# Minibinder design against a Streptosporangiales aegerolysin family protein

The target is an aegerolysin family protein from Streptosporangiales.

Target sequence: MPSKGIARRGMRRLGSALIATGLLSAGLIASAAGASASAGAARSFFSFEVFLSNNTGCDLVLVTARLDHGEWSRRPPGRIRSGRLVSWESESNGVGTGTEGEADYITENCDPSGNNTKRIHAHWDNPAVGSNSGDAAGTDPAFRTNVVIGGGNHAGGQFTYFLPE

Starting binder sequence: EFIEYGFWRETEFEGKKLISPNRLIVSPDKKYGTLIQSIFDGNEMYQIEKKVEISTEDDDIIVSLDGSKIIIDKDGEATIVQ

Computed backbone of the complex, before any changes:
Amino acid sequence: MPSKGIARRGMRRLGSALIATGLLSAGLIASAAGASASAGAARSFFSFEVFLSNNTGCDLVLVTARLDHGEWSRRPPGRIRSGRLVSWESESNGVGTGTEGEADYITENCDPSGNNTKRIHAHWDNPAVGSNSGDAAGTDPAFRTNVVIGGGNHAGGQFTYFLPE
Amino acid sequence: EFIEYGFWRETEFEGKKLISPNRLIVSPDKKYGTLIQSIFDGNEMYQIEKKVEISTEDDDIIVSLDGSKIIIDKDGEATIVQ
């Protein structure tokens, strides 16, 4: 909620986008003060955190993870066990550019076993100009998908993959 | 090295109960962590970050919060106990 609520007052995750560097501080990147050191710690204008919920009945094994724009804050995991929720994040790597990427997984150890070796795909885009988007297009039709994309410069998306009823 | 765990958790935000993705980042010494709750309100994502103390019991990681527990077993499976 980017309203006047708690989250805006409680700071966005810009600092968290840099946790991979060992920083644990919460809150906004920018302390302002014009210090170049603080600018170095806080740099992405855009970020996108992908949350993937694996309800396929399968383990997922990473085949490809690539970015059309930006750089990784945290890379997709190589394996996602059945029933797990994971996340990863990309961020912009320059002024006036956004972040966009895709990840492909292949299914293993499925229940039912007929679902082995099938594609799971995620695409996300936080452009410098325009609305955020994402989709699971190209995911094998054996699975249902649900994708919820948030707005804003520091965005997230919920990608859920599951079996039909 | 820090270890991260993801799980769904019921959270109360602005008077509403929501199921949101949570991410727990555990320090290398397993004494403290950061719990990040990512709340989607239909328009934007908000994140609430809390510093938490970690305890361990039989290789389980335990976080106690507001009268409930988050228990992560040795295989990384999270259970929320009220």
């Amino acid at each position: 909620m980017p309203s006047k609520g708690i989250a805006r007052r409680g700071m966005r995750r810009l600092g968290s986008a840099l946790i991979a560097t060992g920083l644990l501080s919460a809150g906004l990147i920018a302390s302002a003060a014009g210090a170049s050191a603080s600018a170095g710690a806080a740099r992405s204008f855009f970020s996108f955190e992908v949350f993937l919920s694996n309800n396929t009945g399968c383990d997922l094994v990473l085949v490809t993870a690539r970015l059309d724009h930006g750089e990784w804050s945290r890379r997709p995991p190589g394996r996602i066990r059945s029933g797990r929720l994971v996340s990863w994040e990309s961020e912009s790597n320059g002024v006036g550019t956004g972040t966009e990427g895709e990840a492909d997984y292949i299914t293993e150890n499925c229940d039912p076993s007929g679902n082995n070796t099938k594609r799971i795909h995620a695409h996300w885009d936080n452009p410098a100009v325009g609305s955020n988007s994402g989709d699971a297009a190209g995911t094998d039709p054996a699975f249902r998908t649900n994708v919820v994309i948030g707005g804003g410069n520091h965005a997230g998306g919920q990608f859920t993959y599951f079996l039909p009823e | 090295e820090f270890i991260e765990y993801g799980f769904w958790r019921e959270t109360e935000f602005e008077g509403k109960k929501l199921i949101s993705p949570n991410r727990l980042i555990v320090s290398p010494d397993k004494k403290y962590g950061t719990l990040i709750q990512s709340i989607f309100d239909g328009n934007e994502m908000y994140q609430i970050e809390k510093k938490v103390e970690i305890s361990t019991e039989d290789d389980d990681i335990i976080v106690s919060l507001d009268g409930s527990k988050i228990i992560i077993d040795k295989d990384g499976e999270a259970t929320i106990v009220q």

All structures and binding effects described here are computational predictions, and none has been measured.

## Strand 4 and the binder's N-terminus

The first candidate, Q47K, will presumably bind far more strongly than the starting design. Binder Q47, on strand 4, forms a hydrogen bond with target E49. The lysine forms a salt bridge with the same glutamate, and the binder adopts a different pose. Pairing the carboxylate with a full positive charge probably explains the gain, although the new pose may also contribute. This candidate becomes the parent sequence.

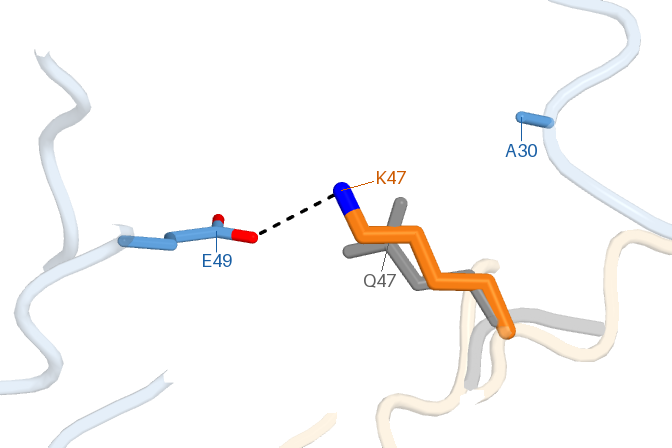
Q47K beside target A30 and E49, with the old binder laid onto the new pose and the old side chain in gray, the new one in orange and target residues in blue. Dashes in these pictures mark polar contacts in a single prediction; the text follows the consensus of the predictions, so the two can differ.

The F2Y substitution is predicted to be neutral with respect to affinity. Position 2 lies in a loop at the binder's N-terminus, where neither ring keeps a lasting contact with the target, so the added hydroxyl has no evident partner. The modelled pose differs, for reasons the contacts leave unexplained, and F2 is kept.

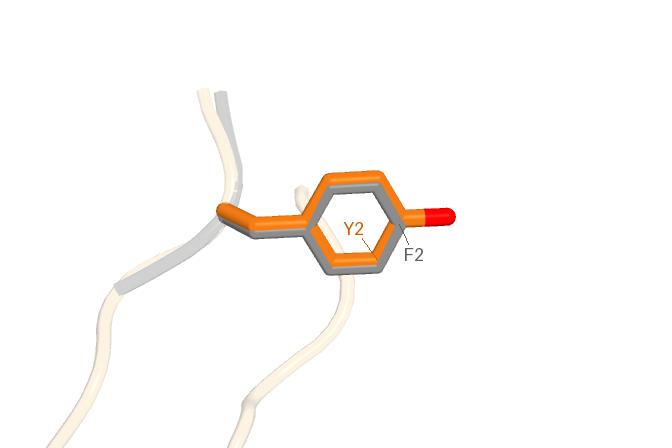
F2Y, with no target residue near enough to be drawn.

When introduced into this binder, K47E severely impairs predicted binding. The mutation replaces the lysine that pairs with target E49, and the variant cannot be placed on the target with confidence. The likely cause is that an attraction is exchanged for repulsion between carboxylates. K47 stays.

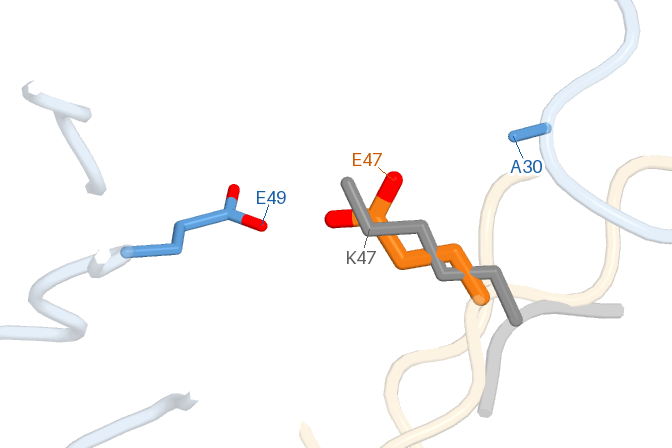
K47E laid onto the parent's pose, with target A30 and E49.

## The binder's face opposite target R84 and R74

With E77W, the complex is expected to form about as readily as before. In the parent sequence, binder E77 on strand 7 rests against target R13 and forms salt bridges with R13 and R84. The tryptophan instead lies against target G83 and R84 in a shifted pose. Either its broad ring makes up for the lost charge pairs or those pairs contribute little. The mutation is not carried forward.

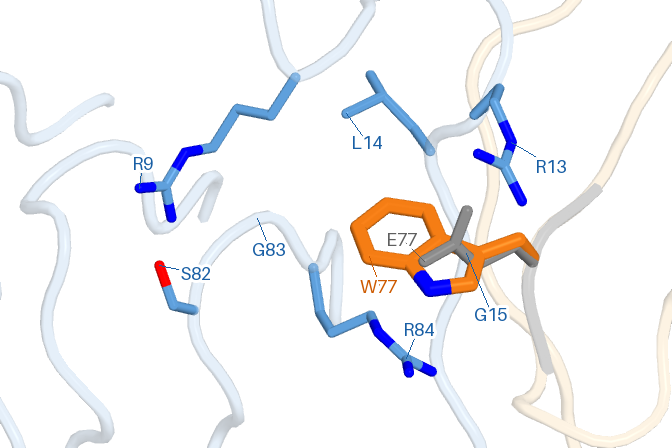
E77W among target R9, R13, L14, G15, S82, G83 and R84.

Judged against the parent sequence, the R23Y variant's predicted hold on the target is far looser. Binder R23, on strand 2, sits against target R74, bringing like charges close together. Tyrosine removes that apparent conflict and offers a ring that could stack with an arginine, yet no reliable complex emerges. R23 evidently supplies something that tyrosine does not, and it is retained.

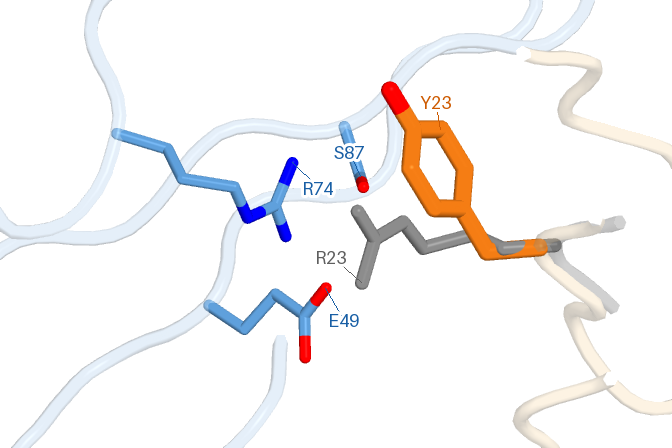
R23Y laid onto the parent's pose, with target E49, R74 and S87.

The R23D variant will presumably also bind far more weakly than the parent sequence. Aspartate could in principle turn the like-charge contact with target R74 into a salt bridge, but the variant has no dependable placement. Like tyrosine, it lacks arginine's flexible chain and flat guanidinium group. Guanidinium groups can stack despite their shared charge, which may be what suits R23 to this spot. The parent sequence is unchanged.

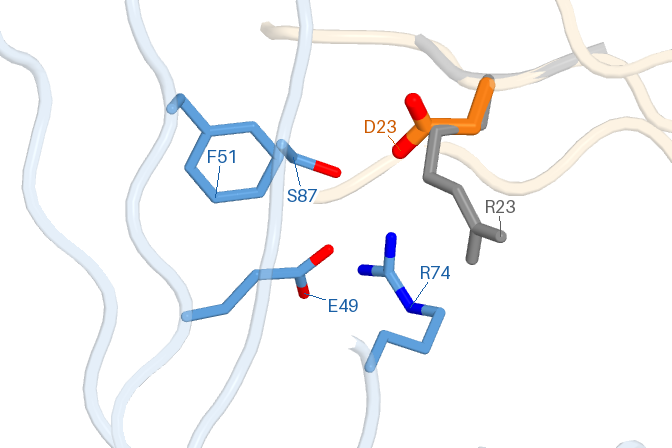
R23D laid onto the parent's pose, with target E49, F51, R74 and S87.

## The loop before strand 4 and the charged contacts

The E44Q substitution enhances predicted affinity by a clear margin. Binder E44, in the loop leading into strand 4, lies against target G152 and H154, whereas the glutamine only grazes target G150, G151 and G152. The pose shifts, bringing binder W8 against target S53 and binder F40 against target G150, while binder M45 loses a backbone hydrogen bond with target H154.

Glutamine is close to glutamate in size but uncharged, so it may be easier to accommodate beside glycines, which offer no counter-charge. Since Q44 itself makes so little contact, the benefit could also come from better seating of the aromatic residues. Q47K+E44Q becomes the parent sequence.

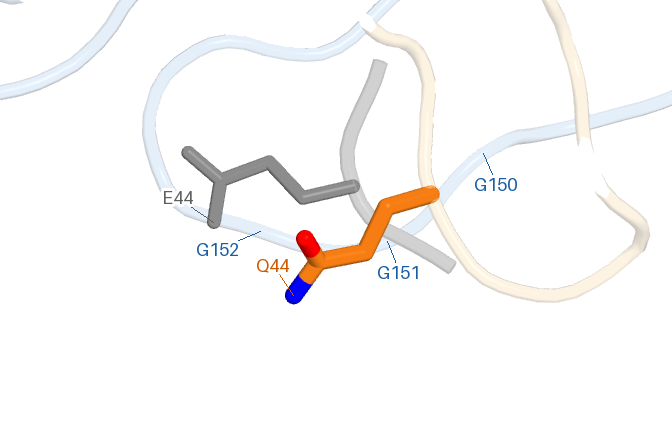
E44Q beside target G150, G151 and G152.

When introduced into this new parent sequence, R23E sharply impairs predicted binding. Glutamate reaches farther than aspartate and might seem a better partner for target R74, but the arginine contact is lost and no credible docking takes its place. With an aromatic residue and both acids faring alike, the requirement appears to be arginine's shape, its positive charge, or both. R23 remains.

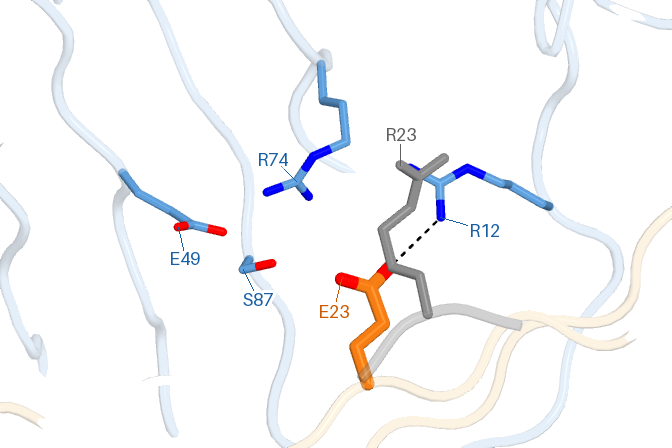
R23E with target R12, E49, R74 and S87.

With K47E, now tested alongside Q44, the complex is expected to form far less readily. The salt bridge to target E49 is again removed, and the binder's position again becomes uncertain. The gain from the loop mutation does not offset an acid at this position, so the lysine is kept.

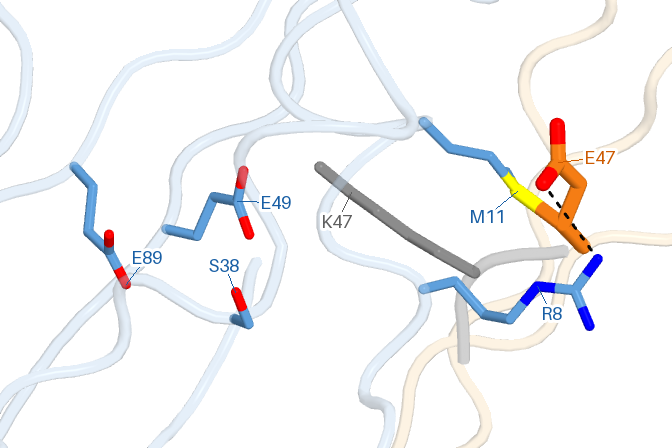
K47E with the target's R8, M11, S38, E49 and E89.

Judged against the parent sequence, the D75E variant's modelled hold is neither firmer nor looser. Binder D75, in the loop before strand 7, has a hydrogen bond to target R84 that involves the backbone. The longer glutamate keeps this, adds a similar bond to target R81 and forms a salt bridge with R81 as the pose shifts. The extra contacts bring no evident gain, perhaps because ordering flexible, charged side chains costs about as much as it returns. D75 stays.

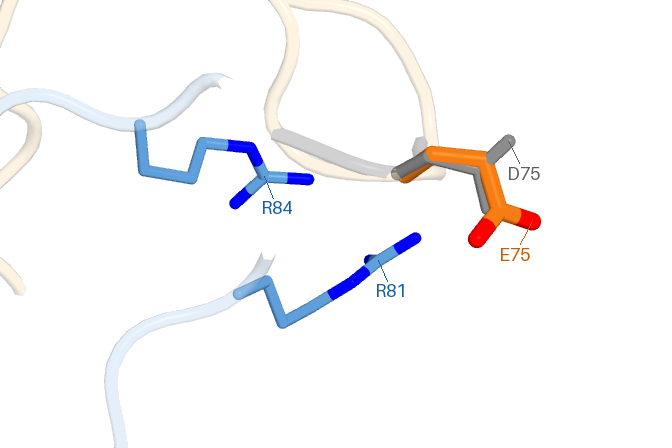
D75E beside target R81 and R84.

The K47L variant will presumably bind far more weakly than the parent sequence. Leucine preserves some of lysine's hydrocarbon bulk but offers target E49 neither a charge nor a hydrogen bond, and the complex is no longer well defined. Because leucine is neutral, this suggests that losing the partner for E49 is costly even without repulsion. The mutation is dropped.

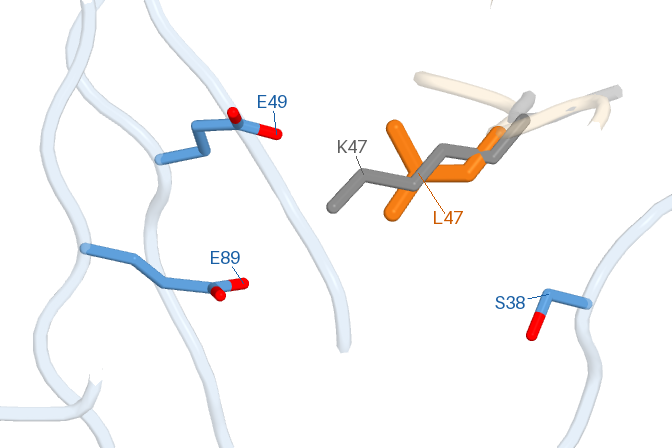
K47L laid onto the parent's pose, with the target's S38, E49 and E89.

## The binder's sheet across target F51, R74, E49 and R84

The P21R substitution greatly reduces predicted affinity. Binder P21, on strand 2, sets its compact nonpolar ring against target F51. The arginine instead lies against target R74, like charge beside like charge, and the binder takes a different pose. Losing the F51 contact and adding positive charge where binder R23 already meets R74 are both plausible causes, as is removing proline's backbone constraint. P21 is retained.

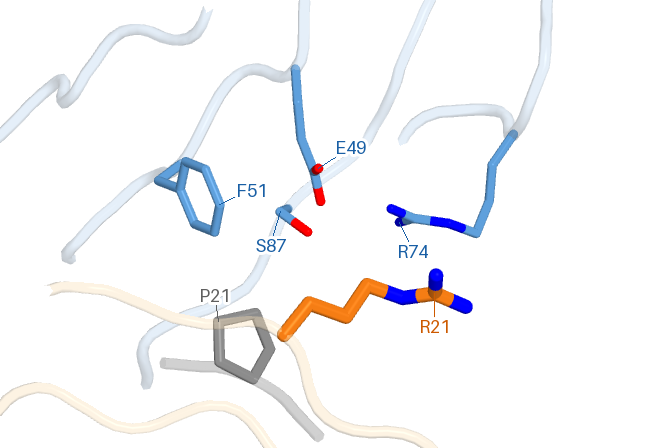
P21R with target E49, F51, R74 and S87.

When introduced into this binder, I25Y badly impairs predicted binding. Binder I25, farther along strand 2, has no persistent contact with the target, yet the tyrosine variant cannot be docked with any certainty. The contacts do not explain this. The larger ring might crowd the interface or disturb the binder's own sheet, and the isoleucine is kept.

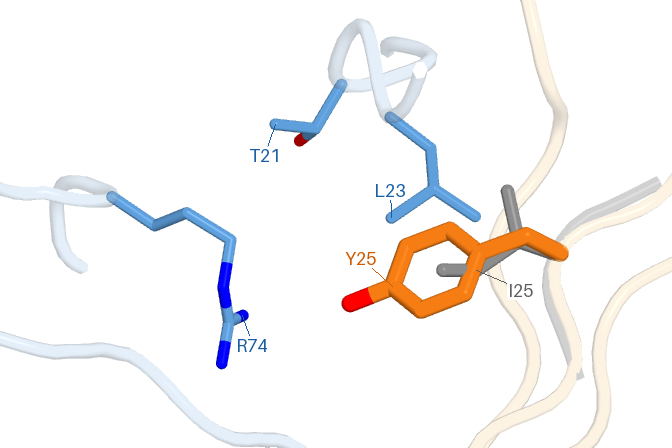
I25Y laid onto the parent's pose, with target T21, L23 and R74.

With K47G, the complex is expected to form far less readily. Glycine leaves no side chain to reach target E49, may also loosen strand 4, and yields no trustworthy model of the complex. The variants at this position suggest that E49 needs a partner: lysine pairs with its charge and fares best, glutamine offers a hydrogen bond, and glutamate, leucine and glycine offer neither. K47 stays.

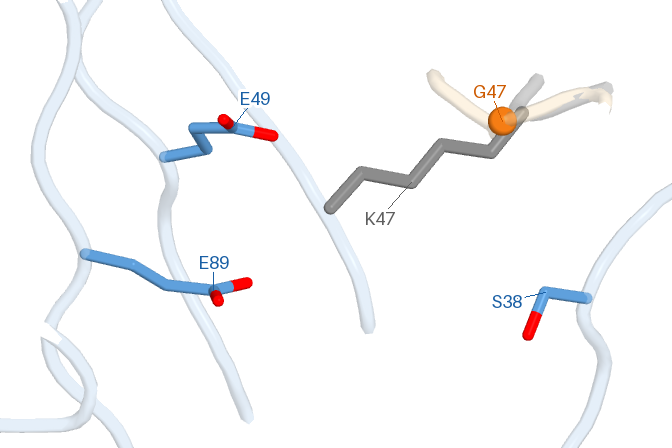
K47G laid onto the parent's pose, with the target's S38, E49 and E89.

Judged against the parent sequence, the E77K variant's predicted hold is about equally firm. Binder E77 forms a salt bridge with target R84, while the lysine only brushes that arginine in a shifted pose. Since both tryptophan and a reversed charge are tolerated, this salt bridge probably contributes little, unlike the one at binder position 47. The parent sequence keeps E77.

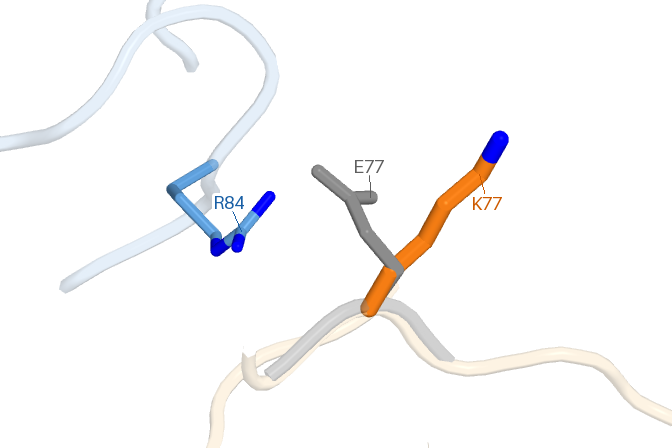
E77K beside target R84.

The S38A variant will presumably bind on par with the parent sequence. Binder S38, on strand 3, touches target F51, and alanine does the same with a shift in pose. The hydroxyl appears dispensable, as expected for a contact that relies on a small side chain fitting against an aromatic ring. The mutation is not adopted.

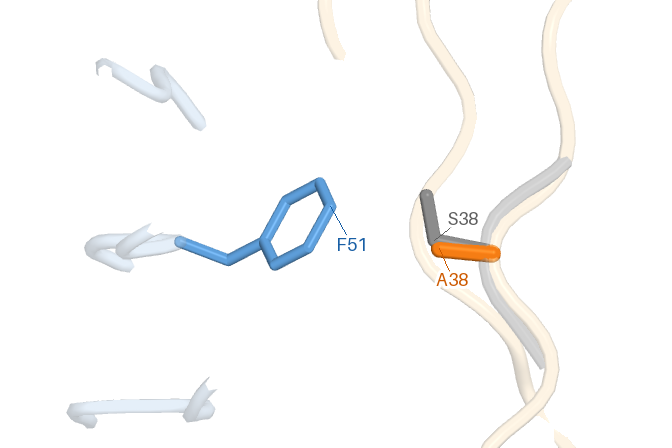
S38A against target F51.

The E4I substitution steeply reduces predicted affinity. Binder E4, on strand 1, forms a salt bridge with target R74. Isoleucine suits a strand but cannot pair with that charge, and the variant finds no convincing position on the target. The glutamate may both anchor the binder and temper the repulsion between binder R23 and target R74. E4 is kept.

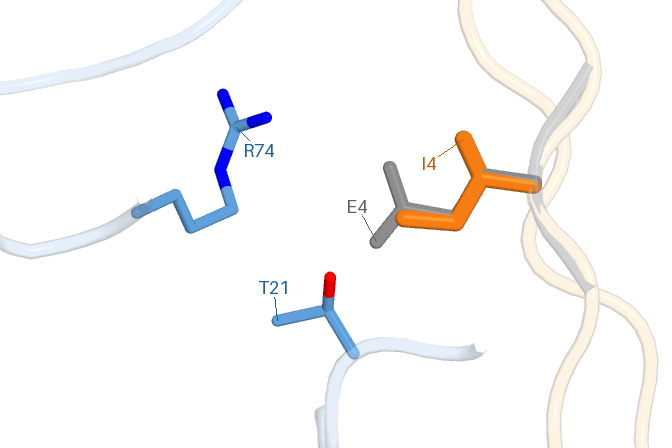
E4I laid onto the parent's pose, with target T21 and R74.

## The assembled interface

The best design overall is Q47K+E44Q. It is predicted to bind far more strongly than the starting design, and its interface is modelled with confidence.

Final binder sequence: EFIEYGFWRETEFEGKKLISPNRLIVSPDKKYGTLIQSIFDGNQMYKIEKKVEISTEDDDIIVSLDGSKIIIDKDGEATIVQ

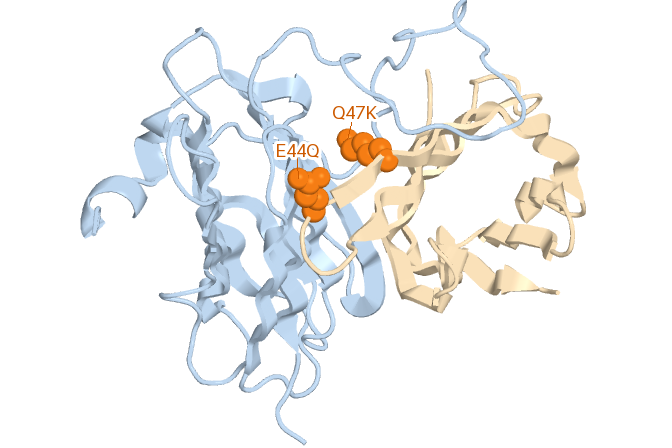
The whole final complex, with the target in pale blue, the binder in pale orange and the mutated side chains, Q44 and K47, as orange spheres.

The predictions favor a binder that meets target E49 and R74 with specific charged side chains. E49 is best served by lysine at binder position 47, where acidic, aliphatic or absent side chains should be avoided. R74 is best served by glutamate at position 4 together with arginine at position 23. That arginine looks like a flaw, but every replacement tested is predicted to be far worse.

Target F51 is covered by binder P21, S38 and F40. The models favor proline over arginine at 21 and accept serine or alanine at 38. Binder W8 lies against target S53, L85 and Q158, while binder F40 and M45 cover the stretch from target A155 to Q158 and binder N43 forms a backbone hydrogen bond with target G151. These last positions are not mutated here, so only the modelled structure supports keeping them. Beside the target's glycine-rich loop, neutral glutamine is preferred to glutamate at binder position 44.

Binder positions 75 and 77, near target R81 and R84, accept the changes tested without predicted gain, as does position 2. Distance from the target is no guarantee of tolerance, however, since the predictions strongly disfavor tyrosine in place of binder I25.